Redesigning a nanobody against a DUF3617 family protein

The target is a DUF3617 family protein from Pseudomonadota, or possibly one domain of it. Its binding site combines strands rich in hydrophobic side chains with loops that offer backbone groups for hydrogen bonding.

Target sequence: MLVLLSGGGSEAAGQPSAGAAPDAIQPGRWKVESTLEDGQRQTAYMCVLPEQAASGSFLRGEIAEGCTIERDEVAGGRIDLALRCASEGGGAMTSRMTGSYTATSYRTENAVDLGAGAPMKANVAGTYASATCQDDDFRLTAD

The binder is a nanobody of 112 residues, starting from this sequence: EVQLVESGGGLVQAGGSLRLSCVASGITVKFPIAAWYRQPPGNERDWVATIIFVATFYADSVKGRFTVSRDNAKNTLYLQMNSLEPEDTATYYCWDVSRDIWGQGTLVTVSS

A model of the two together, with the target as the first chain:
């Protein structure tokens, strides 16, 4: 359901990590690159709002009634999100996102299972690009 | 109430291309988790492609030929279909997985 991938920037790059890593990533425009198992690569840009960066919600967004969150741990520089979605119309999906983040970067391993065979996998890297978002950047909420 | 509307279907010769659109109305929230499915005549609905934020996944039968993408400013999900084959003939549906909402479908017919 939620952003699984790297939709979110994550929190902390260039921030000190002594003791506890900050839970806030840099708000702004993030470059997100995904690489699938077959080598196919795609790039997109995401806009992380200050509220999302401060709350750690940049990866979660809203959860629709067709999805259940099974794990939701995005804190302390770690990412572990899992969700399951099913539809009366016949669609089904489970997904897992694990990885790490800093104020200006994150990396996740992602697996999606559509109920018919091995999970499909992708690696995603997000890097902070600038303080200003563009109109066509992806956003997790309607802010 | 949120509604999804697919468009862009039609008749095309084998080897051709089409771009399908799925527009969400009634909201400004983009498609964080969305999928395309297709239902060939007389068959069950089959998965085609999924987009989860920036990651895209494709059925083996369409890899390299189809590309799913998103235009956040227009609240629109796209399916670019290249090198179409008669076996791609189907009604194509978009599914907003996050909201569990389906569109009404758009028919694609690929002739030899």
């Amino acid at each position: 359901m939620l952003v699984l991938l790297s939709g979110g920037g994550s929190e902390a790059a260039g921030q000190p990590s002594a003791g506890a890593a900050p839970d806030a990533i840099q708000p702004g425009r993030w470059k997100v690159e995904s690489t699938l198992e077959d080598g196919q690569r795609q790039t997109a840009y995401m806009c992380v709002l200050p509220e999302q960066a401060a709350s750690g919600s940049f990866l979660r967004g809203e959860i629709a009634e067709g999805c259940t969150i099974e794990r939701d741990e995005v804190a302390g520089g770690r990412i572990d999100l899992a969700l399951r979605c099913a539809s009366e119309g016949g669609g089904a999906m489970t997904s897992r996102m694990t990885g790490s983040y800093t104020a200006t970067s994150y990396r996740t391993e992602n697996a999606v299972d559509l109920g018919a065979g091995a999970p499909m996998k992708a690696n995603v890297a997000g890097t902070y690009a600038s303080a200003t978002c563009q109109d066509d950047d992806f956003r997790l909420t309607a802010d | 109430e949120v509604q999804l509307v697919e468009s862009g279907g039609g008749l095309v010769q084998a080897g051709g291309s089409l771009r399908l659109s799925c527009v969400a109305s009634g909201i400004t929230v983009k498609f964080p988790i969305a999928a395309w499915y297709r239902q060939p005549p007389g068959n069950e609905r089959d998965w085609v492609a999924t987009i989860i934020f920036v990651a895209t996944f494709y059925a083996d039968s369409v890899k390299g030929r189809f590309t799913v993408s998103r235009d956040n400013a227009k609240n629109t999900l796209y399916l670019q279909m290249n090198s179409l084959e008669p076996e791609d003939t189907a009604t194509y549906y978009c599914w907003d997985v996050s909201r569990d909402i389906w569109g009404q479908g758009t028919l694609v017919t690929v002739s030899s």

Every structure and outcome described here is computed, and none is measured. Residues are numbered sequentially along each chain, without an antibody numbering scheme.

Of the binder's three variable loops, CDR1 initially reaches the target's C-terminal tail, CDR2 rests on target V32, V112 and F138, and CDR3 meets target A64, C85 and S87. Each round makes its substitutions in the running best.

1. Is complex formation favored or disfavored by V29I and D100E? Neither, according to the prediction. In CDR1, position 29 gives up a faint contact with target L140. In CDR3, D100 hydrogen-bonds to target S87, while the longer glutamate bonds to that residue's backbone and lies against target A86. This looks like an even trade, and the starting design remains the running best.

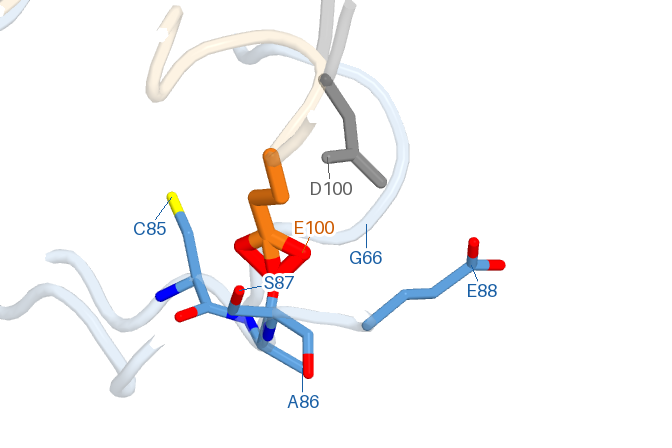
D100E is shown near target A86 and S87, with the old side chain gray, the new one orange and target residues blue. In every panel, a dashed line is a polar contact in that particular model; the discussion ignores those that don't recur across predictions.

2. Does the nanobody bind better with K30N and F53V? Yes, predicted binding improves. In CDR1, K30 only grazes target R139, whereas asparagine hydrogen-bonds to its backbone and rests against target F138. In CDR2, valine at 53 keeps the contact with target F138 but lets go of V32 and M46. The new bond, the reduced bulk or both may help, and the pair is carried forward.

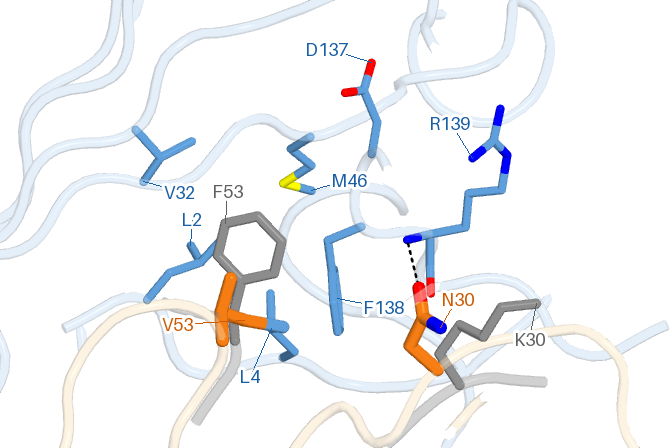
K30N and F53V are shown with target V32, M46, F138 and R139.

3. Which binds more strongly, the variant with T56V and Y58F or the running best? The running best is predicted to be stronger. In CDR2, valine has threonine's shape without its hydroxyl, so position 56 keeps its backbone hydrogen bond to target Q42 but loses the side-chain one. Nearby position 58 loses only a marginal contact with target M120, which makes the missing bond the likelier cause.

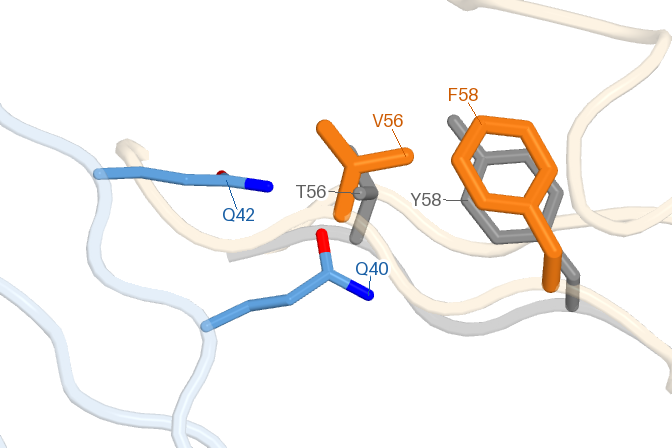
T56V and Y58F are shown with target Q40 and Q42.

4. Where does the variant with F57V and S98R stand relative to the running best? It is behind in predicted binding. In CDR2, the smaller V57 still meets target L114 and M120 but no longer reaches L36. In CDR3, R98 lies against target E62, and the backbone bond between S98 and target A64 is gone. Binder T56 also loses its side-chain bond to target Q42. Any of these losses could outweigh the new backbone contacts elsewhere.

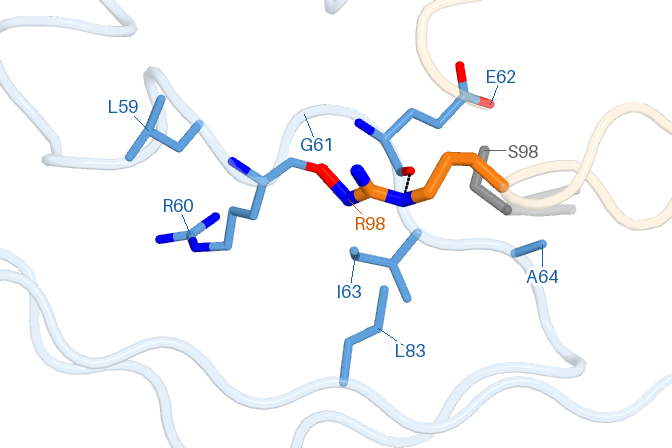
S98R is shown beside target E62, I63 and A64.

5. Say we engineer F31M and T50E into the binder: gain, loss or no real change? The prediction is a large loss. Beforehand, F31 in CDR1 skims target F138, and T50 in CDR2 sits against target L114. The variant cannot be placed reliably on the target, so its contacts are unknown. Burying glutamate's charge beside a leucine would plausibly be costly, though F31M may share the blame.

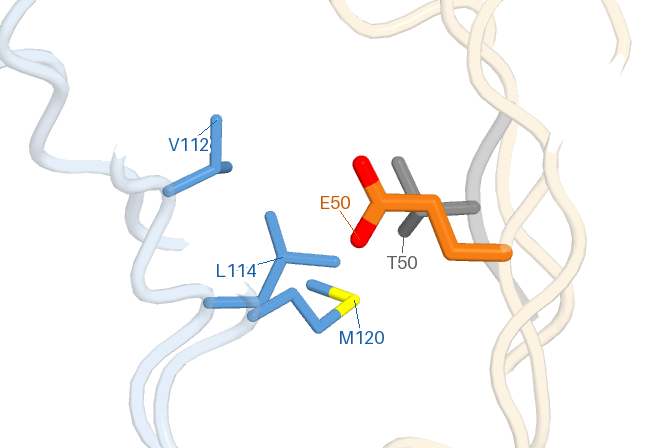
T50E is shown with target V112, L114 and M120.

6. Do N30W and V97F favor or disfavor the complex? They are predicted to disfavor it. Tryptophan at 30 loses asparagine's bond to target R139 and its contact with F138, and merely brushes target L140. In CDR3, F97 keeps valine's contact with target C85 and adds C67 and M93. The wider hydrophobic contact apparently fails to offset the loss in CDR1, or the ring itself fits poorly.

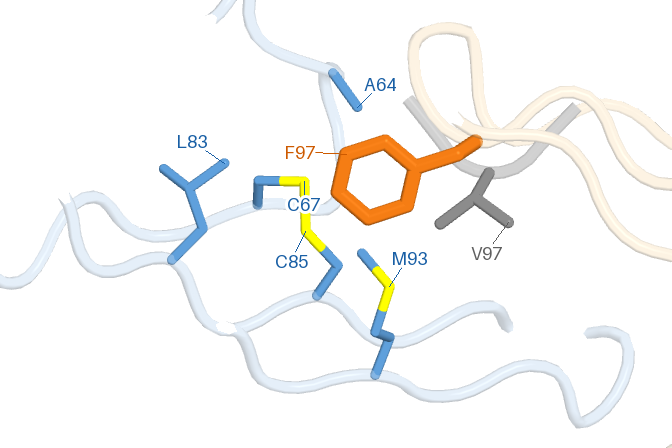
V97F is shown among target C67, C85 and M93.

7. Is binding better with V29T and V53Y? No, it is computed to be worse. Position 29 stays at the fringe, grazing target T141 instead of A142. Where V53 touches target F138, tyrosine also reaches target L59, R60, M97 and L140, and hydrogen-bonds to the backbone of the first two. These richer contacts do not explain the decline.

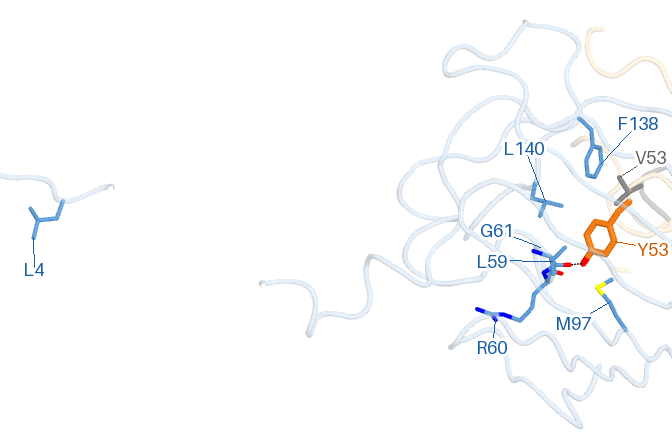
V53Y is shown with target L59, R60, M97, F138 and L140.

8. How do V53R and T56I rank against the running best? The running best has the stronger predicted binding. Arginine at 53 replaces valine's packing against target F138 with glancing contacts there and nearby, while isoleucine at 56 cannot make the side-chain bond to target Q42. The binder shifts, and its V97 leaves target C85. A long, charged residue may be ill suited to position 53, but its effect is not isolated.

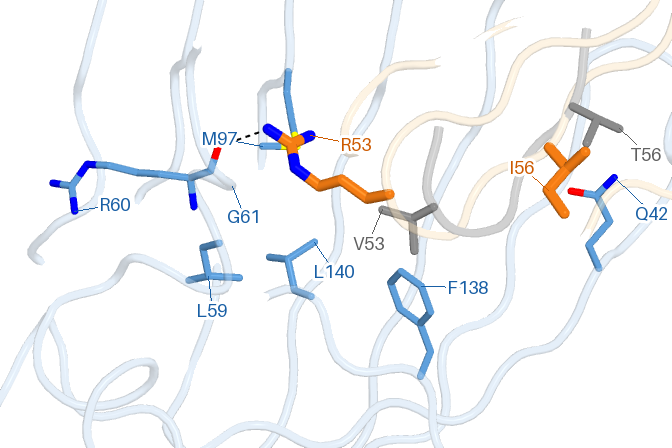
V53R and T56I are shown with target Q42, L59, R60 and F138.

9. Where do F57Y and D100E leave the binder? They put it behind the running best in modelled binding. Tyrosine at 57 keeps target L36 and M120, loses L114 and bonds to the backbone of target K121. E100 touches target S87 but lacks aspartate's hydrogen bond to it and contact with target G66. Binder Y37, W47 and W95 also lose packing, so the cost may be spread across the interface.

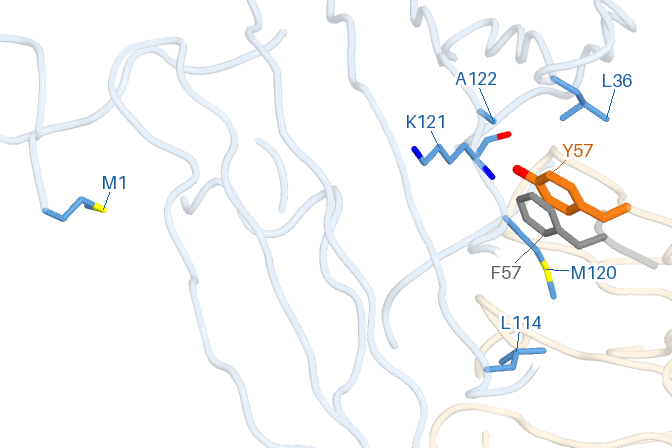
F57Y is shown near target L36, L114, M120 and K121.

10. Suppose we introduce V29W and T56L: does binding gain, lose or hold steady? A loss is predicted. W29 finds no lasting partner in place of valine's faint touch on target A142. L56 lies against target Q42 and keeps the backbone bond, but lacks the side-chain one. As in rounds 3 and 8, a hydrophobic residue seems a poor replacement for threonine beside this polar amide. The design from round 2 remains the running best.

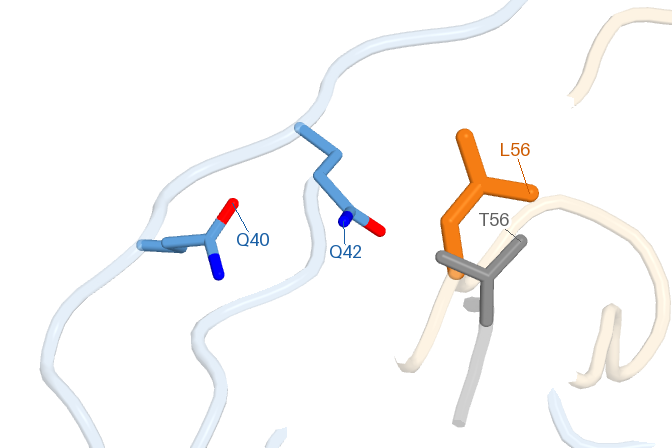
T56L is shown beside target Q40 and Q42.

11. Is complex formation favored or disfavored by P32D and A55T? It is strongly favored in the prediction. In CDR1, P32 touches target L4, whereas aspartate settles against target G61, L140 and T141, bonding to the backbone of target E62 and to both backbone and side chain of T141. In CDR2, threonine at 55 turns a faint contact with target S34 into a hydrogen bond. The binder shifts, its N30 gains bonds to the target's tail, and its T56 loses the side-chain bond to target Q42. The new polar network probably drives the gain, and both substitutions are kept.

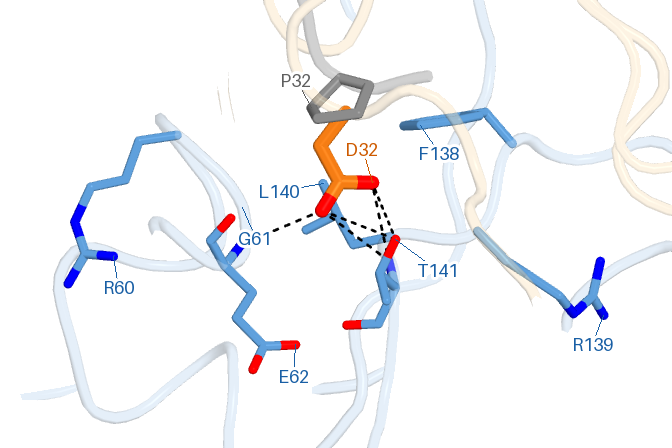
P32D is shown with target G61, E62, L140 and T141.

12. Does the nanobody bind better with N30R and V97I? No, predicted binding is about the same. Arginine at 30 loses asparagine's bonds to the backbone of target R139 and L140, but lies along both and retains the backbone bond to target T141. Isoleucine at 97 meets target C85 just as valine does. Packing may compensate for the lost bonds, and the running best is unchanged.

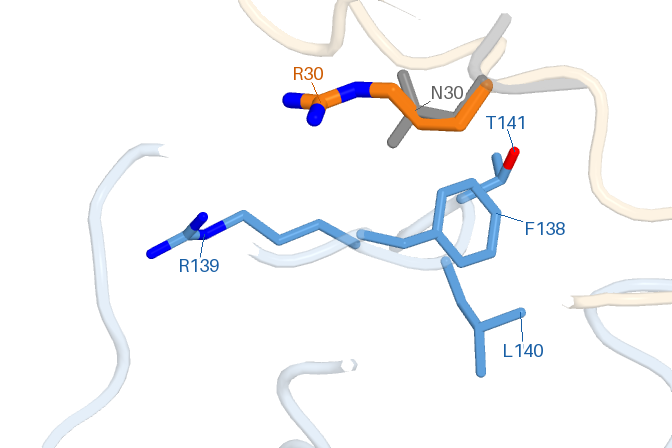
N30R is shown along target R139, L140 and T141.

13. Which binds more strongly, the variant with N30I and T50V or the running best? The two look equivalent in the prediction. Isoleucine at 30 gives up asparagine's hydrogen bonds and only skims target T141, suggesting that those bonds are dispensable with binder D32 present. Valine at 50 preserves the contact with target L114, so size may matter more there than the hydroxyl. Neither substitution is kept.

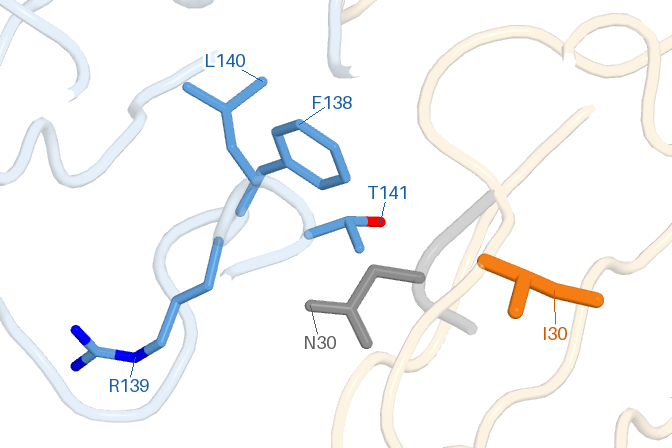
N30I is shown near target R139, L140 and T141.

14. Where does the variant with T28I and F57L stand? It is level with the running best in computed binding. Position 28 in CDR1 hardly reaches target T141 with either side chain. Leucine at 57 loses target A122 but stays against V112 and M120, so a sizeable aliphatic residue seems able to stand in for the ring. The running best stays as it is.

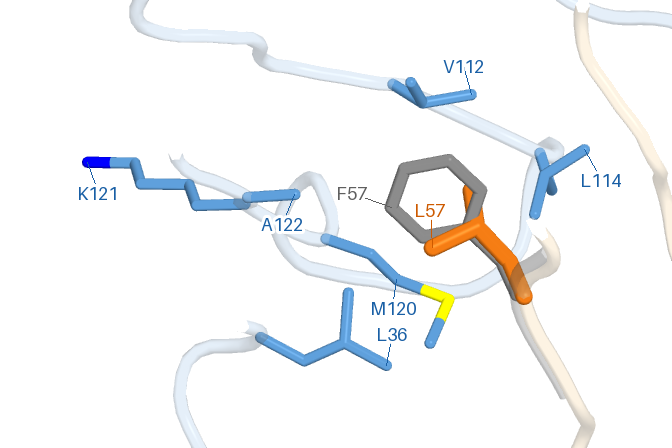
F57L is shown with target V112, M120 and A122.

15. Say we build in V53Y and F57Q: gain, loss or no real change? The modelled loss is large. Tyrosine at 53 bonds to the backbone of target G61 but loses valine's contacts with L59 and R60. Glutamine at 57 bonds to the backbone of target M120 but leaves V112 and A122. Binder D32 also loses its bond to target E62 and sits near that residue's like charge. Bulk at 53 may disturb this network, while polar glutamine probably covers the hydrophobic patch poorly.

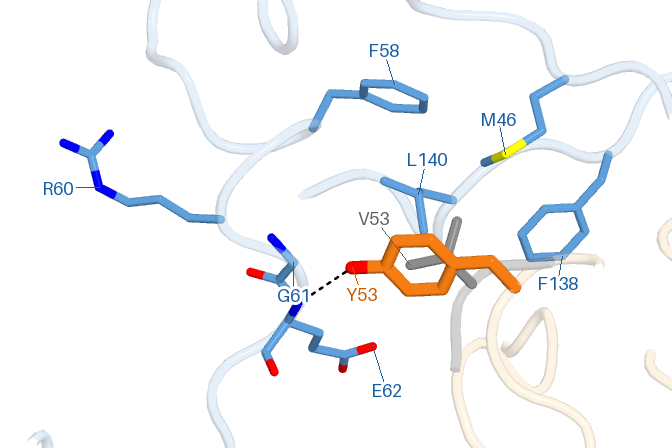
V53Y is shown among target M46, G61, E62, F138 and L140.

16. Do V29T and F57Y favor or disfavor the complex? They are predicted to favor it, and both are kept. Position 29 only brushes target T141 before and after. Tyrosine at 57 preserves the ring's contacts with target V112, M120 and A122 and adds a hydrogen bond to target N110, making it the likelier contributor. In round 9, F57Y comes with a different partner substitution and bonds to target K121 instead, so its value may depend on the shift in round 11.

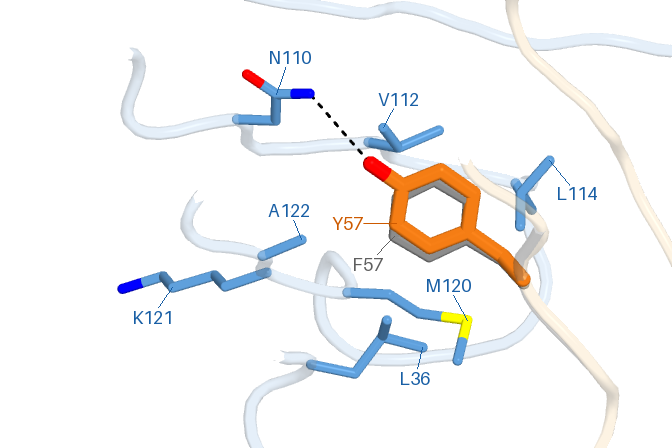
F57Y is shown with target N110, V112, M120 and A122.

The best design overall comes from round 16. It carries V29T, K30N, P32D, F53V, A55T and F57Y, and is predicted to bind far better than the starting nanobody, with a confidently modelled interface.

Final sequence: EVQLVESGGGLVQAGGSLRLSCVASGITTNFDIAAWYRQPPGNERDWVATIIVVTTYYADSVKGRFTVSRDNAKNTLYLQMNSLEPEDTATYYCWDVSRDIWGQGTLVTVSS

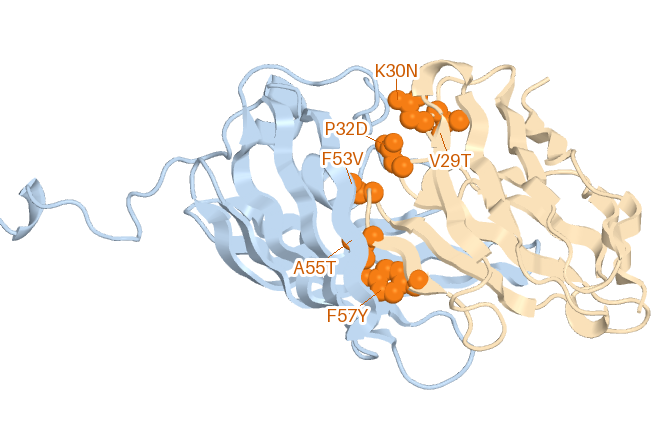
The whole final complex is shown with the target pale blue, the binder pale orange and the side chains that differ from the start as orange spheres.

So what does this target want from a binder? The predictions favor hydrophobic contact with its strands, bordered by short polar side chains that form hydrogen bonds, although paired substitutions leave individual credit uncertain. The clearest gain comes with binder D32, which links target E62 and T141, together with binder T55, which bonds to target S34. Binder position 57 suits a sizeable hydrophobic residue over target V112 and M120, especially tyrosine when it can reach target N110. Compact residues are favored at binder positions 53 (valine), 50 (threonine or valine) and 97 (valine or isoleucine). Asparagine suits binder position 30, though arginine and isoleucine are tolerated alongside D32. Binder W47 supports the interface at target L114 and M120, as do binder W95, D100 and W102 around target S87, while binder positions 28 and 29 are peripheral.

The predictions argue against bulky residues at binder position 53, glutamate at 50, valine or glutamine at 57 and, at least before the shift in round 11, hydrophobic replacements for T56. They also caution against choosing a larger side chain simply because it touches more of the target.